Engineer: Which surface of the target does this antibody Fv cover?

The target is sulfurtransferase complex subunit TusB, from the TACK group: MTSSCLYLISSKNEYGVKVALESDVNDKAICLIQDAVYLACKGPASKYIDDAIKRNIQIYVIEKDIVRRGLEKLINPSIKIINYSELIDLIFKYERVLNL

The starting binder is: VH: QVQLTESGPGLVAPSQSLSITCTVSGFSLSDDRVHWVRQPPGKGLEWLVVIFSAGITYYNSALKSRLSISKDNSKSQVFLKMNSLQTDDTAMYYCARGMLFDYWGQGTTLTVSS VL: DIELTQSPATLSVTPGDSVSLSCRASQSITNEVHWYQQKSHESPRLLIKYAKILVSGIPSRFSGSGSGTDFTLSINSVETEDFGMYFCQQNFQNPLTFGGGTKLEIK

Predicted structure:
């Protein structure tokens, strides 16, 4: 049985976040990469992200993907910005990593 | 070999400004974040500010009005400025690398005294 | 702000004793707690990351446990070089905060 899971989400639709929210895993986190970093921005398309924050699910976003898209000033302050070296540390922290 | 070294004025009068520099080697400021953390004599550690590799900054809200961080990647230097110094700003000031503070400088002492 | 409360403030032991240091968070921080050692006149040194993961090069007598709000650093058979200050730190949310520290001293 998986007791911890990191969800790597790479597309900007909210399906991956919904899957992470609905999972039975108690110790879980979300990392937004590539186009999924748009989900980290404040706005109407952040419904499932807002719900994850309210549930104390840790949400990370990759700095380079934010900067490449010019989103630096739009990121929800509750979301933790990390680099790829720090993502490697997170990957070793969780029993399972799922790409969504 | 990762190294961080702080340098600063040592002694400053109340109401003046602090400027301290963290010089790094063994990594690039374009690859990792740097924090400033202080420790008053005989007391615990207080996080002040971080500057990320791409220049995003976050400040401790209690001190945000008095703090400014910047860097020069080509000089491998991170700069901290603190305005309106008071005696309770007397502390050891450290810079540290990364999300997990895996490397620390030796620190530089600031004494705020008239 | 997330407050980290460390107890006891001071722990006096003889080398060879086993000890446990407590860190309690004011809200759940999952496993986002890290432990540092600071010897007299030195910078802090990272010992344990993510509550339980021993940092490379740190002696195996150090271990960490806990999740949520209650965390423990354990030292099995304290050695003379282990005396000093121990701090927990959270990076679950900004501002990053440290506990007030536990001083481990010789009895």
């Amino acid at each position: 049985m998986t007791s911890s899971c990191l969800y790597l989400i790479s597309s900007k639709n909210e399906y991956g976040v919904k899957v992470a929210l609905e999972s039975d895993v108690n110790d879980k986190a979300i990392c937004l990469i590539q186009d999924a970093v748009y989900l980290a921005c404040k706005g109407p398309a952040s419904k499932y992200i807002d719900d994850a924050i309210k549930r104390n699910i840790q949400i990370y976003v990759i700095e380079k993907d934010i900067v490449r898209r010019g989103l630096e000033k739009l990121i929800n302050p509750s979301i933790k910005i990390i680099n790829y070296s720090e993502l490697i540390d997170l990957i070793f922290k969780y029993e399972r990593v799922l790409n969504l | 070999q990762v190294q961080l070294t702080e340098s600063g004025p040592g002694l400053v009068a109340p109401s003046q400004s602090l400027s301290i520099t963290c010089t790094v080697s063994g990594f690039s400021l374009s690859d990792d974040r740097v924090h400033w953390v202080r420790q008053p004599p005989g007391k615990g550690l207080e996080w002040l500010v971080v500057i990320f590799s791409a220049g995003i900054t976050y400040y401790n809200s209690a001190l945000k009005s008095r703090l400014s961080i910047s860097k020069d990647n080509s000089k491998s230097q991170v700069f901290l400025k603190m305005n309106s110094l008071q005696t309770d700003d007397t502390a050891m000031y450290y810079c540290a690398r990364g999300m997990l503070f895996d490397y620390w400088g030796q620190g530089t002492t600031l004494t705020v005294s008239s | 702000d997330i407050e980290l409360t460390q107890s006891p403030a001071t722990l006096s032991v003889t080398p060879g004793d086993s000890v446990s240091l407590s860190c309690r968070a004011s809200q759940s921080i999952t496993n986002e707690v890290h432990w540092y050692q600071q010897k007299s006149h030195e910078s802090p040194r990272l010992l344990i990351k993510y509550a339980k993961i021993l940092v490379s090069g740190i002696p195996s007598r150090f271990s960490g446990s806990g999740s949520g709000t209650d965390f423990t650093l354990s030292i099995n058979s304290v050695e003379t070089e282990d005396f000093g200050m121990y701090f927990c730190q959270q990076n679950f949310q900004n501002p990053l905060t440290f506990g007030g520290g536990t001083k481990l001293e010789i009895k």

Analyst: It covers a patch of helices, strands and loops. The heavy chain meets the target's hydrophobic Ile81 and acidic Glu63, Glu72 and Glu86, while the light chain reaches Lys80, Lys93 and their polar neighbours. All structures and binding outcomes here are computed, not measured. Binder residues carry H: for heavy or L: for light, target residues have no prefix, and numbering is sequential along each chain.

Engineer: True or false: H:Ser53 to Asn with H:Ala54 to Lys strengthens binding.

Analyst: False; predicted binding gets weaker. The original serine and the alanine's backbone both hydrogen-bond to target Glu63. Larger side chains may crowd that spot, but the variant cannot be placed reliably, so its contacts are unknown.

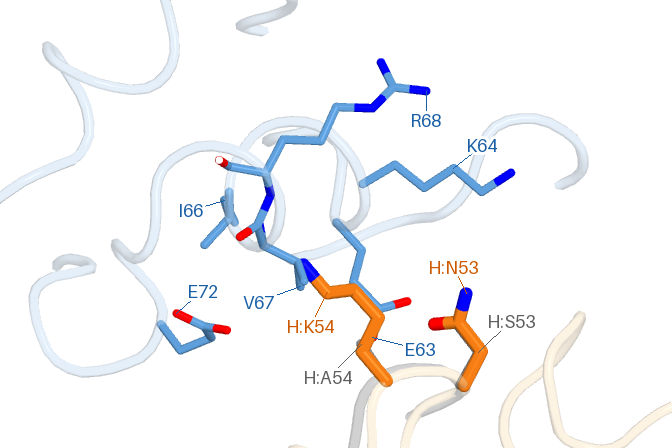
H:Ser53 to Asn and H:Ala54 to Lys are overlaid on the earlier pose near Glu63 and Val67, with old side chains gray, new ones orange and target residues blue. Here and below, any dashes link polar atoms that lie close in one sampled model; the text follows the consensus of the predictions, so the two can differ.

Engineer: Following H:Arg33 to His, how does the binder compare with the baseline, the best design so far?

Analyst: It is predicted to bind worse. Arginine forms a salt bridge with target Glu86 and a hydrogen bond to the backbone of Ile81. No dependable structure emerges for the variant, but histidine, shorter and mostly neutral, probably cannot do both jobs.

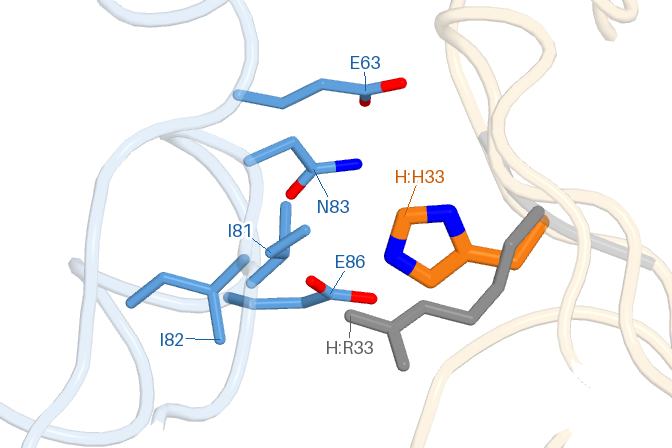
H:Arg33 to His is overlaid on the earlier pose beside target Ile81 and Glu86.

Engineer: Does H:Tyr58 to Gln give better affinity than the baseline has?

Analyst: Yes, better predicted affinity, and this becomes the baseline. The tyrosine in CDR-H2 rests against target Ile81, whereas glutamine only grazes it. That reduced contact doesn't explain the gain.

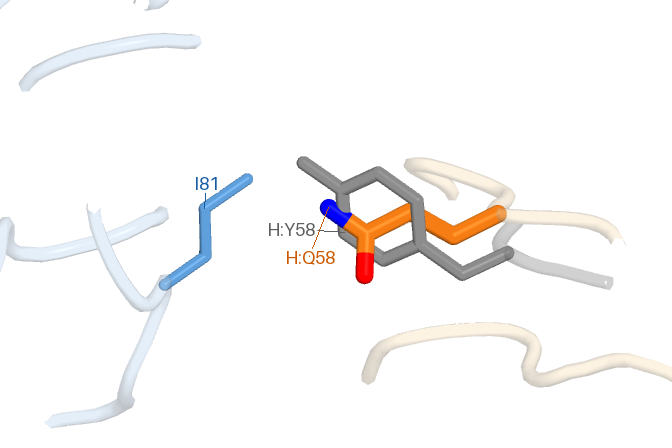
H:Tyr58 to Gln is shown with target Ile81.

Engineer: True or false: H:Ala54 to Gly with H:Ile56 to Thr strengthens binding.

Analyst: False; modelled binding weakens. Glycine keeps the backbone hydrogen bond to target Glu63 but loses alanine's packing. Isoleucine lies against Glu63, Val67, Glu72 and Ile81, while threonine hydrogen-bonds to Glu63 and packs only against Glu72. Lost nonpolar contact is a plausible cause, though either mutation could be responsible.

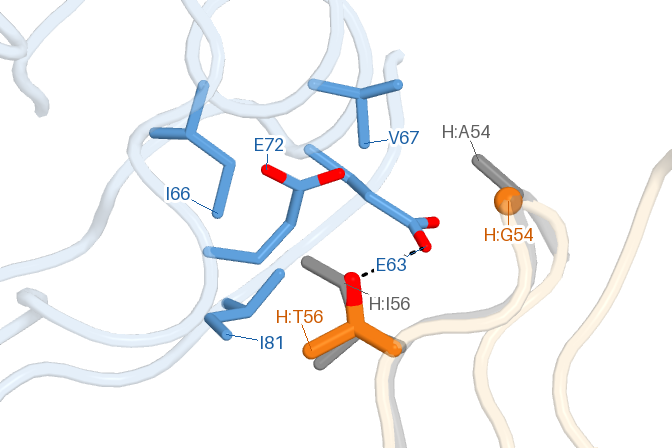
H:Ala54 to Gly and H:Ile56 to Thr appear with target Glu63, Val67, Glu72 and Ile81.

Engineer: Following H:Ser53 to Asp and L:Asn31 to Thr, how does the binder compare?

Analyst: It is predicted to bind better, and both mutations join the baseline. Aspartate gives up serine's side-chain hydrogen bond to target Glu63, keeps the backbone one, and bonds and packs with Asn83. Threonine hydrogen-bonds to Lys93, which asparagine hardly reaches. Together these gains may outweigh placing a negative charge near Glu63.

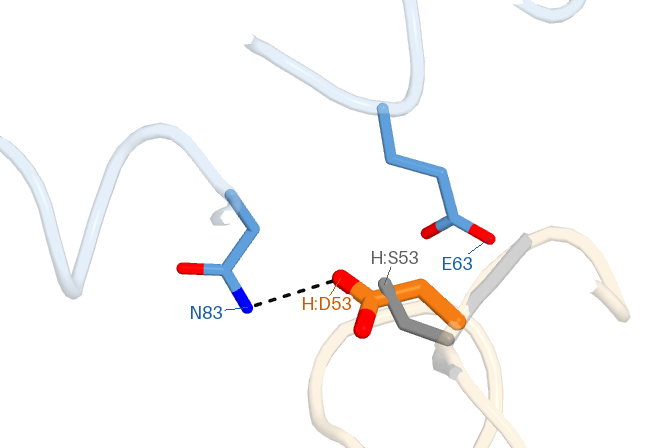
H:Ser53 to Asp is shown with target Glu63 and Asn83.

Engineer: Does H:Arg33 to Phe with L:Glu32 to Met improve affinity?

Analyst: No, predicted affinity is far poorer. In the baseline, the arginine pairs with target Glu86, and the glutamate pairs with Lys93 and hydrogen-bonds to Tyr60. The variant's placement is uncertain, but neither nonpolar replacement can form a salt bridge, which likely matters on such a charged surface.

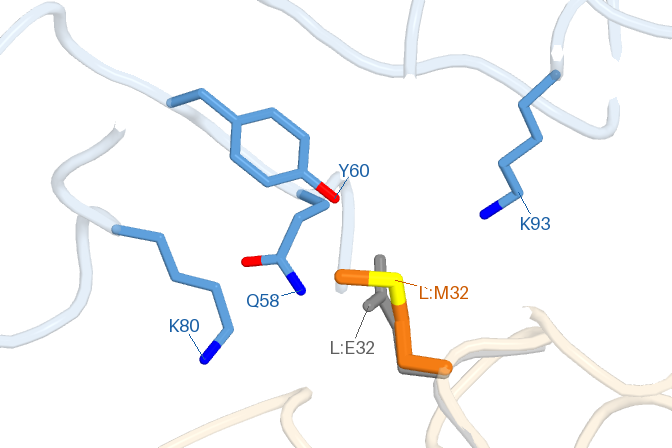
L:Glu32 to Met is overlaid on the earlier pose near target Tyr60, Lys80 and Lys93.

Engineer: True or false: H:Asp53 to Tyr with H:Ile56 to Gly strengthens binding.

Analyst: False; computed binding gets much weaker, with no trustworthy bound arrangement. A bulky ring replaces the aspartate that bonds to target Asn83, and glycine removes the side chain covering Val67 and Ile81. Crowding, lost packing or both could be at work.

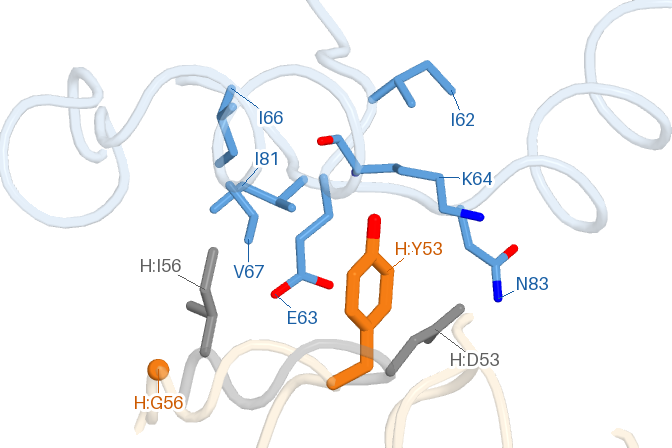
H:Asp53 to Tyr and H:Ile56 to Gly appear with target Glu63, Val67, Ile81 and Asn83.

Engineer: Following H:Ile56 to Leu and L:Asn91 to Ala, how does binding compare?

Analyst: It is predicted to be comparable, so the baseline stays. Leucine touches the same target residues as isoleucine. L:Asn91 bonds to target Lys80 through its backbone, as does alanine, which suggests that this side chain is dispensable. L:Glu32 also gains packing against Gln58, without evident benefit.

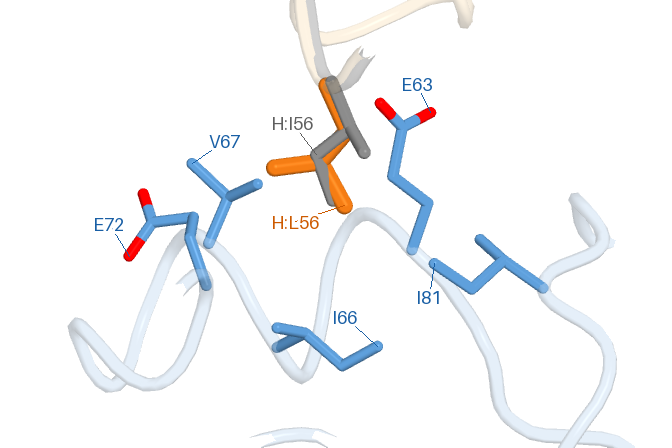
H:Ile56 to Leu is shown among target Glu63, Val67, Glu72 and Ile81.

Engineer: Does L:Tyr50 to Arg give better affinity?

Analyst: No, poorer predicted affinity. This CDR-L2 tyrosine lies against target Lys93, while arginine finds no lasting contact. The binder shifts, losing the hydrogen bonds from L:Thr31 to Lys93 and from the H:Asp31 backbone to Asn83, along with H:Asp53's packing against Asn83. A ring probably suits lysine's hydrocarbon stem better than another positive charge does.

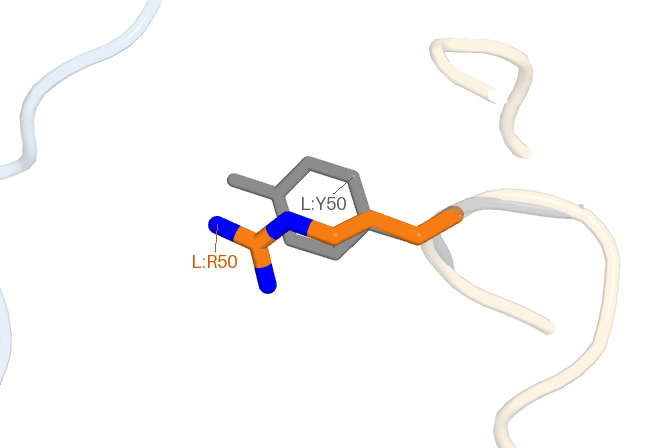
L:Tyr50 to Arg is shown with the old binder laid onto the new pose.

Engineer: True or false: H:Phe52 to Tyr with H:Asp53 to Gly strengthens binding.

Analyst: False; predicted binding is essentially unchanged, and neither is kept. Tyrosine sits against target Glu63 and Ile81 as phenylalanine does. Glycine loses Asn83, and nearby H:Gly55 and H:Ile56 lose their hold on Glu63. New packing of H:Met99 against Ile82 and L:Glu32 against Gln58 may compensate.

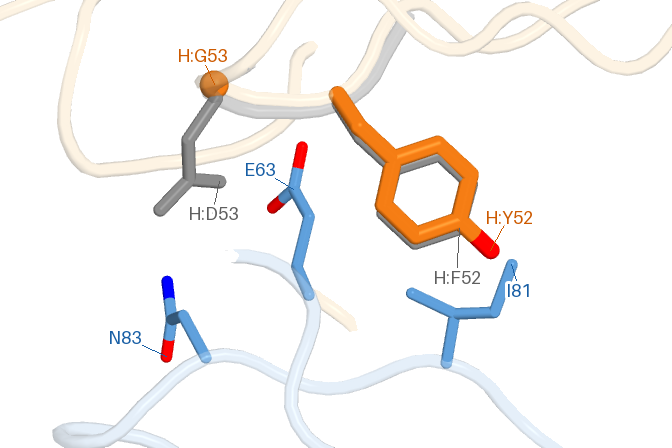
H:Phe52 to Tyr and H:Asp53 to Gly appear with target Glu63, Ile81 and Asn83.

Engineer: Following H:Asp53 to Leu and L:Phe92 to Tyr, how does the binder fare?

Analyst: It is expected to bind worse than the baseline. Leucine packs against target Glu63 but gives up Asn83. The backbones of H:Gly55 and H:Ile56 release Glu63, and H:Ile56 leaves Val67. In CDR-L3, tyrosine keeps phenylalanine's contact with Asn56 and adds packing against Gln58 and hydrogen bonds to Lys80 and the Asn56 backbone. The heavy-chain losses seem to outweigh those additions.

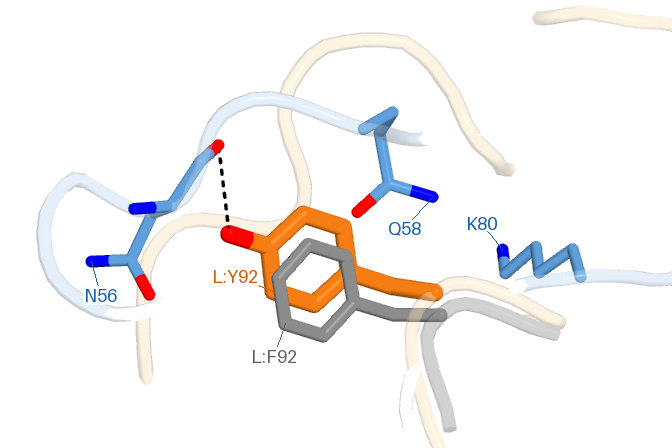
L:Phe92 to Tyr is shown with target Asn56, Gln58 and Lys80.

Engineer: Does L:Phe92 to Tyr improve affinity when paired with H:Asp32 to Glu?

Analyst: No, computed affinity is about equal, and the baseline stands. Tyrosine hydrogen-bonds to target Asn56 and leans on Gln58, to which L:Glu32 gains a hydrogen bond. H:Glu32 still leaves a negative charge near Glu86. Tyrosine thus looks tolerable, pointing to leucine as the likelier problem in the previous trial.

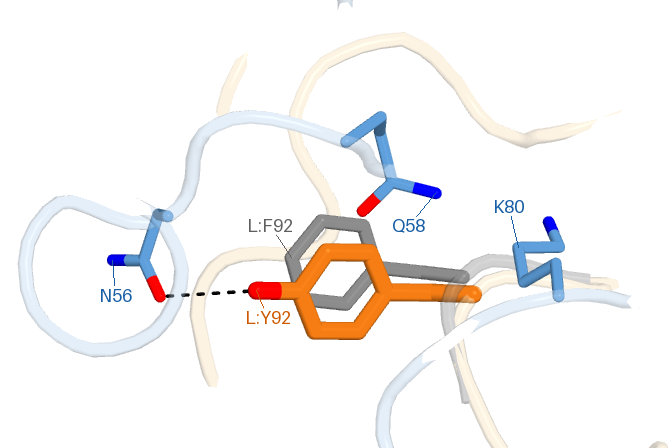
L:Phe92 to Tyr appears beside target Asn56, Gln58 and Lys80.

Engineer: True or false: H:Asp32 to Thr with H:Ile56 to Trp strengthens binding.

Analyst: False; predicted binding gets weaker. Threonine removes the like charge near target Glu86 and just brushes Asn83. Tryptophan keeps isoleucine's packing partners, but the backbone at H:53, H:55 and H:56 no longer bonds to Glu63, and H:Asp53 stops packing against Asn83. The large ring may push the loop out of place.

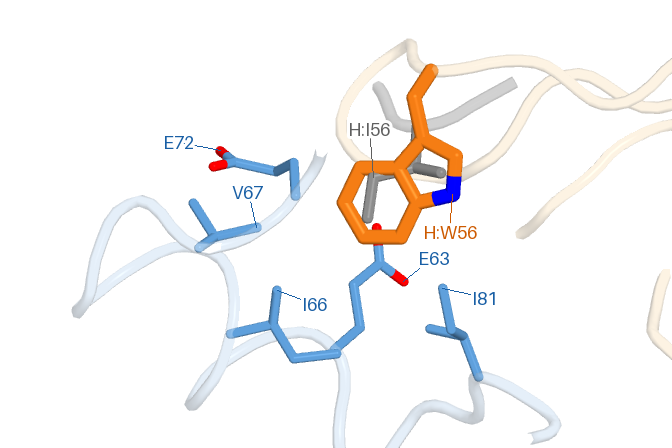
H:Ile56 to Trp is shown among target Glu63, Val67, Glu72 and Ile81.

Engineer: Following H:Arg33 to Phe and L:Ile53 to Ala, how does the binder compare?

Analyst: It is predicted to bind far worse, and its position on the target is unresolved. L:Ile53 only skims target Lys93, whereas the arginine holds Glu86 and the Ile81 backbone. Losing arginine is the likelier cause, since every trial that replaces it does worse.

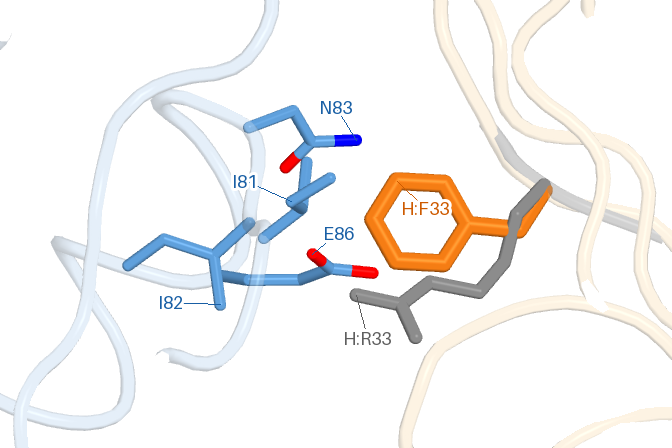
H:Arg33 to Phe is overlaid on the earlier pose near target Ile81 and Glu86.

Engineer: Does L:Glu32 to Asp give better affinity?

Analyst: No, about equal predicted affinity, so glutamate stays. The shorter acid retains the salt bridge with target Lys93, adds one with Lys80, and hydrogen-bonds to Gln58 in place of Tyr60. Charge appears to matter more than length here.

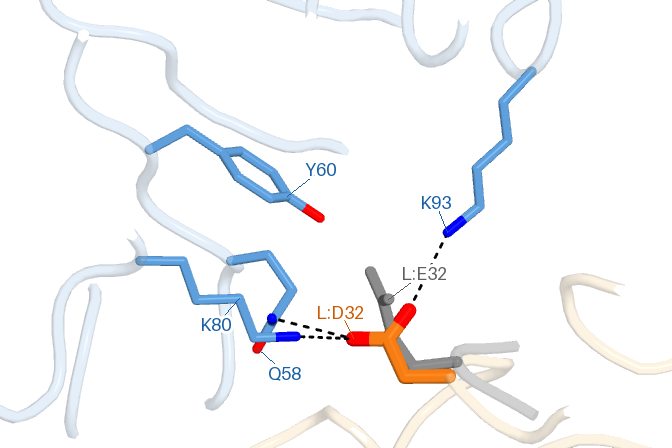
L:Glu32 to Asp is shown with target Gln58, Tyr60, Lys80 and Lys93.

Engineer: True or false: H:Phe52 to Leu with H:Ala54 to Ser strengthens binding.

Analyst: True, predicted binding improves greatly, and both are kept. Leucine preserves the packing against target Glu63 and Ile81, while serine adds a side-chain hydrogen bond to Glu63. Against that, H:54 loses Val67, H:Asp53 loses its packing against Asn83, and the H:Gly55 and H:Ile56 backbones release Glu63. A small hydroxyl suits a carboxylate, and leucine may fit more easily than a ring, but neither mutation can take the credit alone.

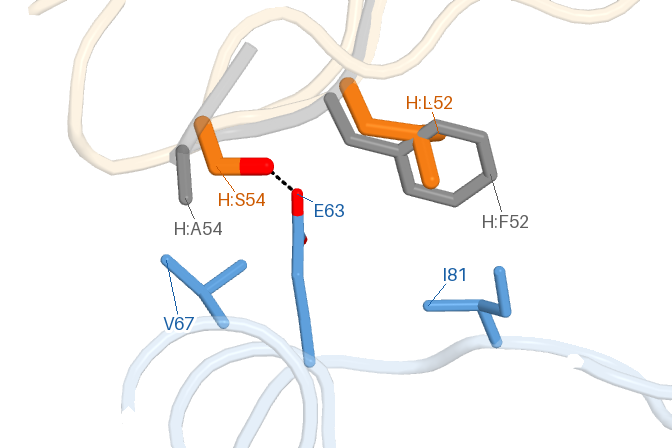
H:Phe52 to Leu and H:Ala54 to Ser appear with target Glu63, Val67 and Ile81.

Engineer: Which design comes out best overall?

Analyst: The one carrying H:Phe52 to Leu, H:Ser53 to Asp, H:Ala54 to Ser, H:Tyr58 to Gln and L:Asn31 to Thr. It is predicted to bind far better than the start, with a confidently modelled interface.

Its sequence is: VH: QVQLTESGPGLVAPSQSLSITCTVSGFSLSDDRVHWVRQPPGKGLEWLVVILDSGITQYNSALKSRLSISKDNSKSQVFLKMNSLQTDDTAMYYCARGMLFDYWGQGTTLTVSS VL: DIELTQSPATLSVTPGDSVSLSCRASQSITTEVHWYQQKSHESPRLLIKYAKILVSGIPSRFSGSGSGTDFTLSINSVETEDFGMYFCQQNFQNPLTFGGGTKLEIK

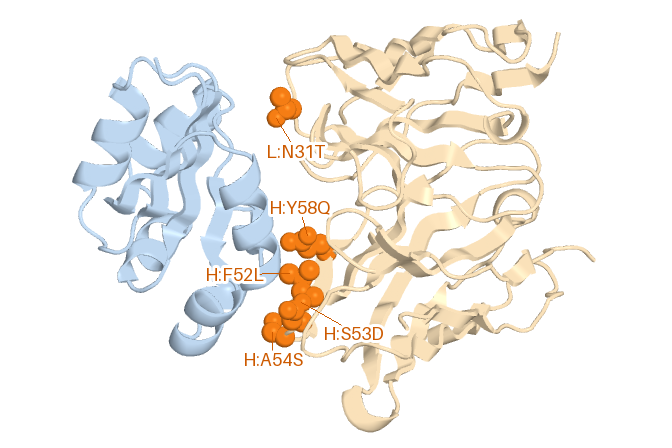
The whole final complex shows the target in pale blue and the binder in pale orange, with side chains that differ from the start as orange spheres.

Engineer: What does this target want from a binder?

Analyst: The predictions favor complementary charges: arginine at H:33 for target Glu86 and the Ile81 backbone, and either acid at L:32 for Lys80 and Lys93. They also favor tyrosine at L:50 against Lys93 and, for unclear reasons, glutamine over tyrosine at H:58.

The evidence elsewhere comes from paired mutations. It favors medium aliphatic side chains over Ile81, with leucine at H:52 and isoleucine or leucine at H:56. It also favors compact hydrogen-bonding groups: serine at H:54 for Glu63, aspartate at H:53 for Asn83, and threonine at L:31 for Lys93.

The predictions argue against replacing H:Arg33 or putting arginine at L:50. Less firmly, they discourage a nonpolar residue at L:32, large side chains at H:53 or H:54, and either shrinking or greatly enlarging H:56.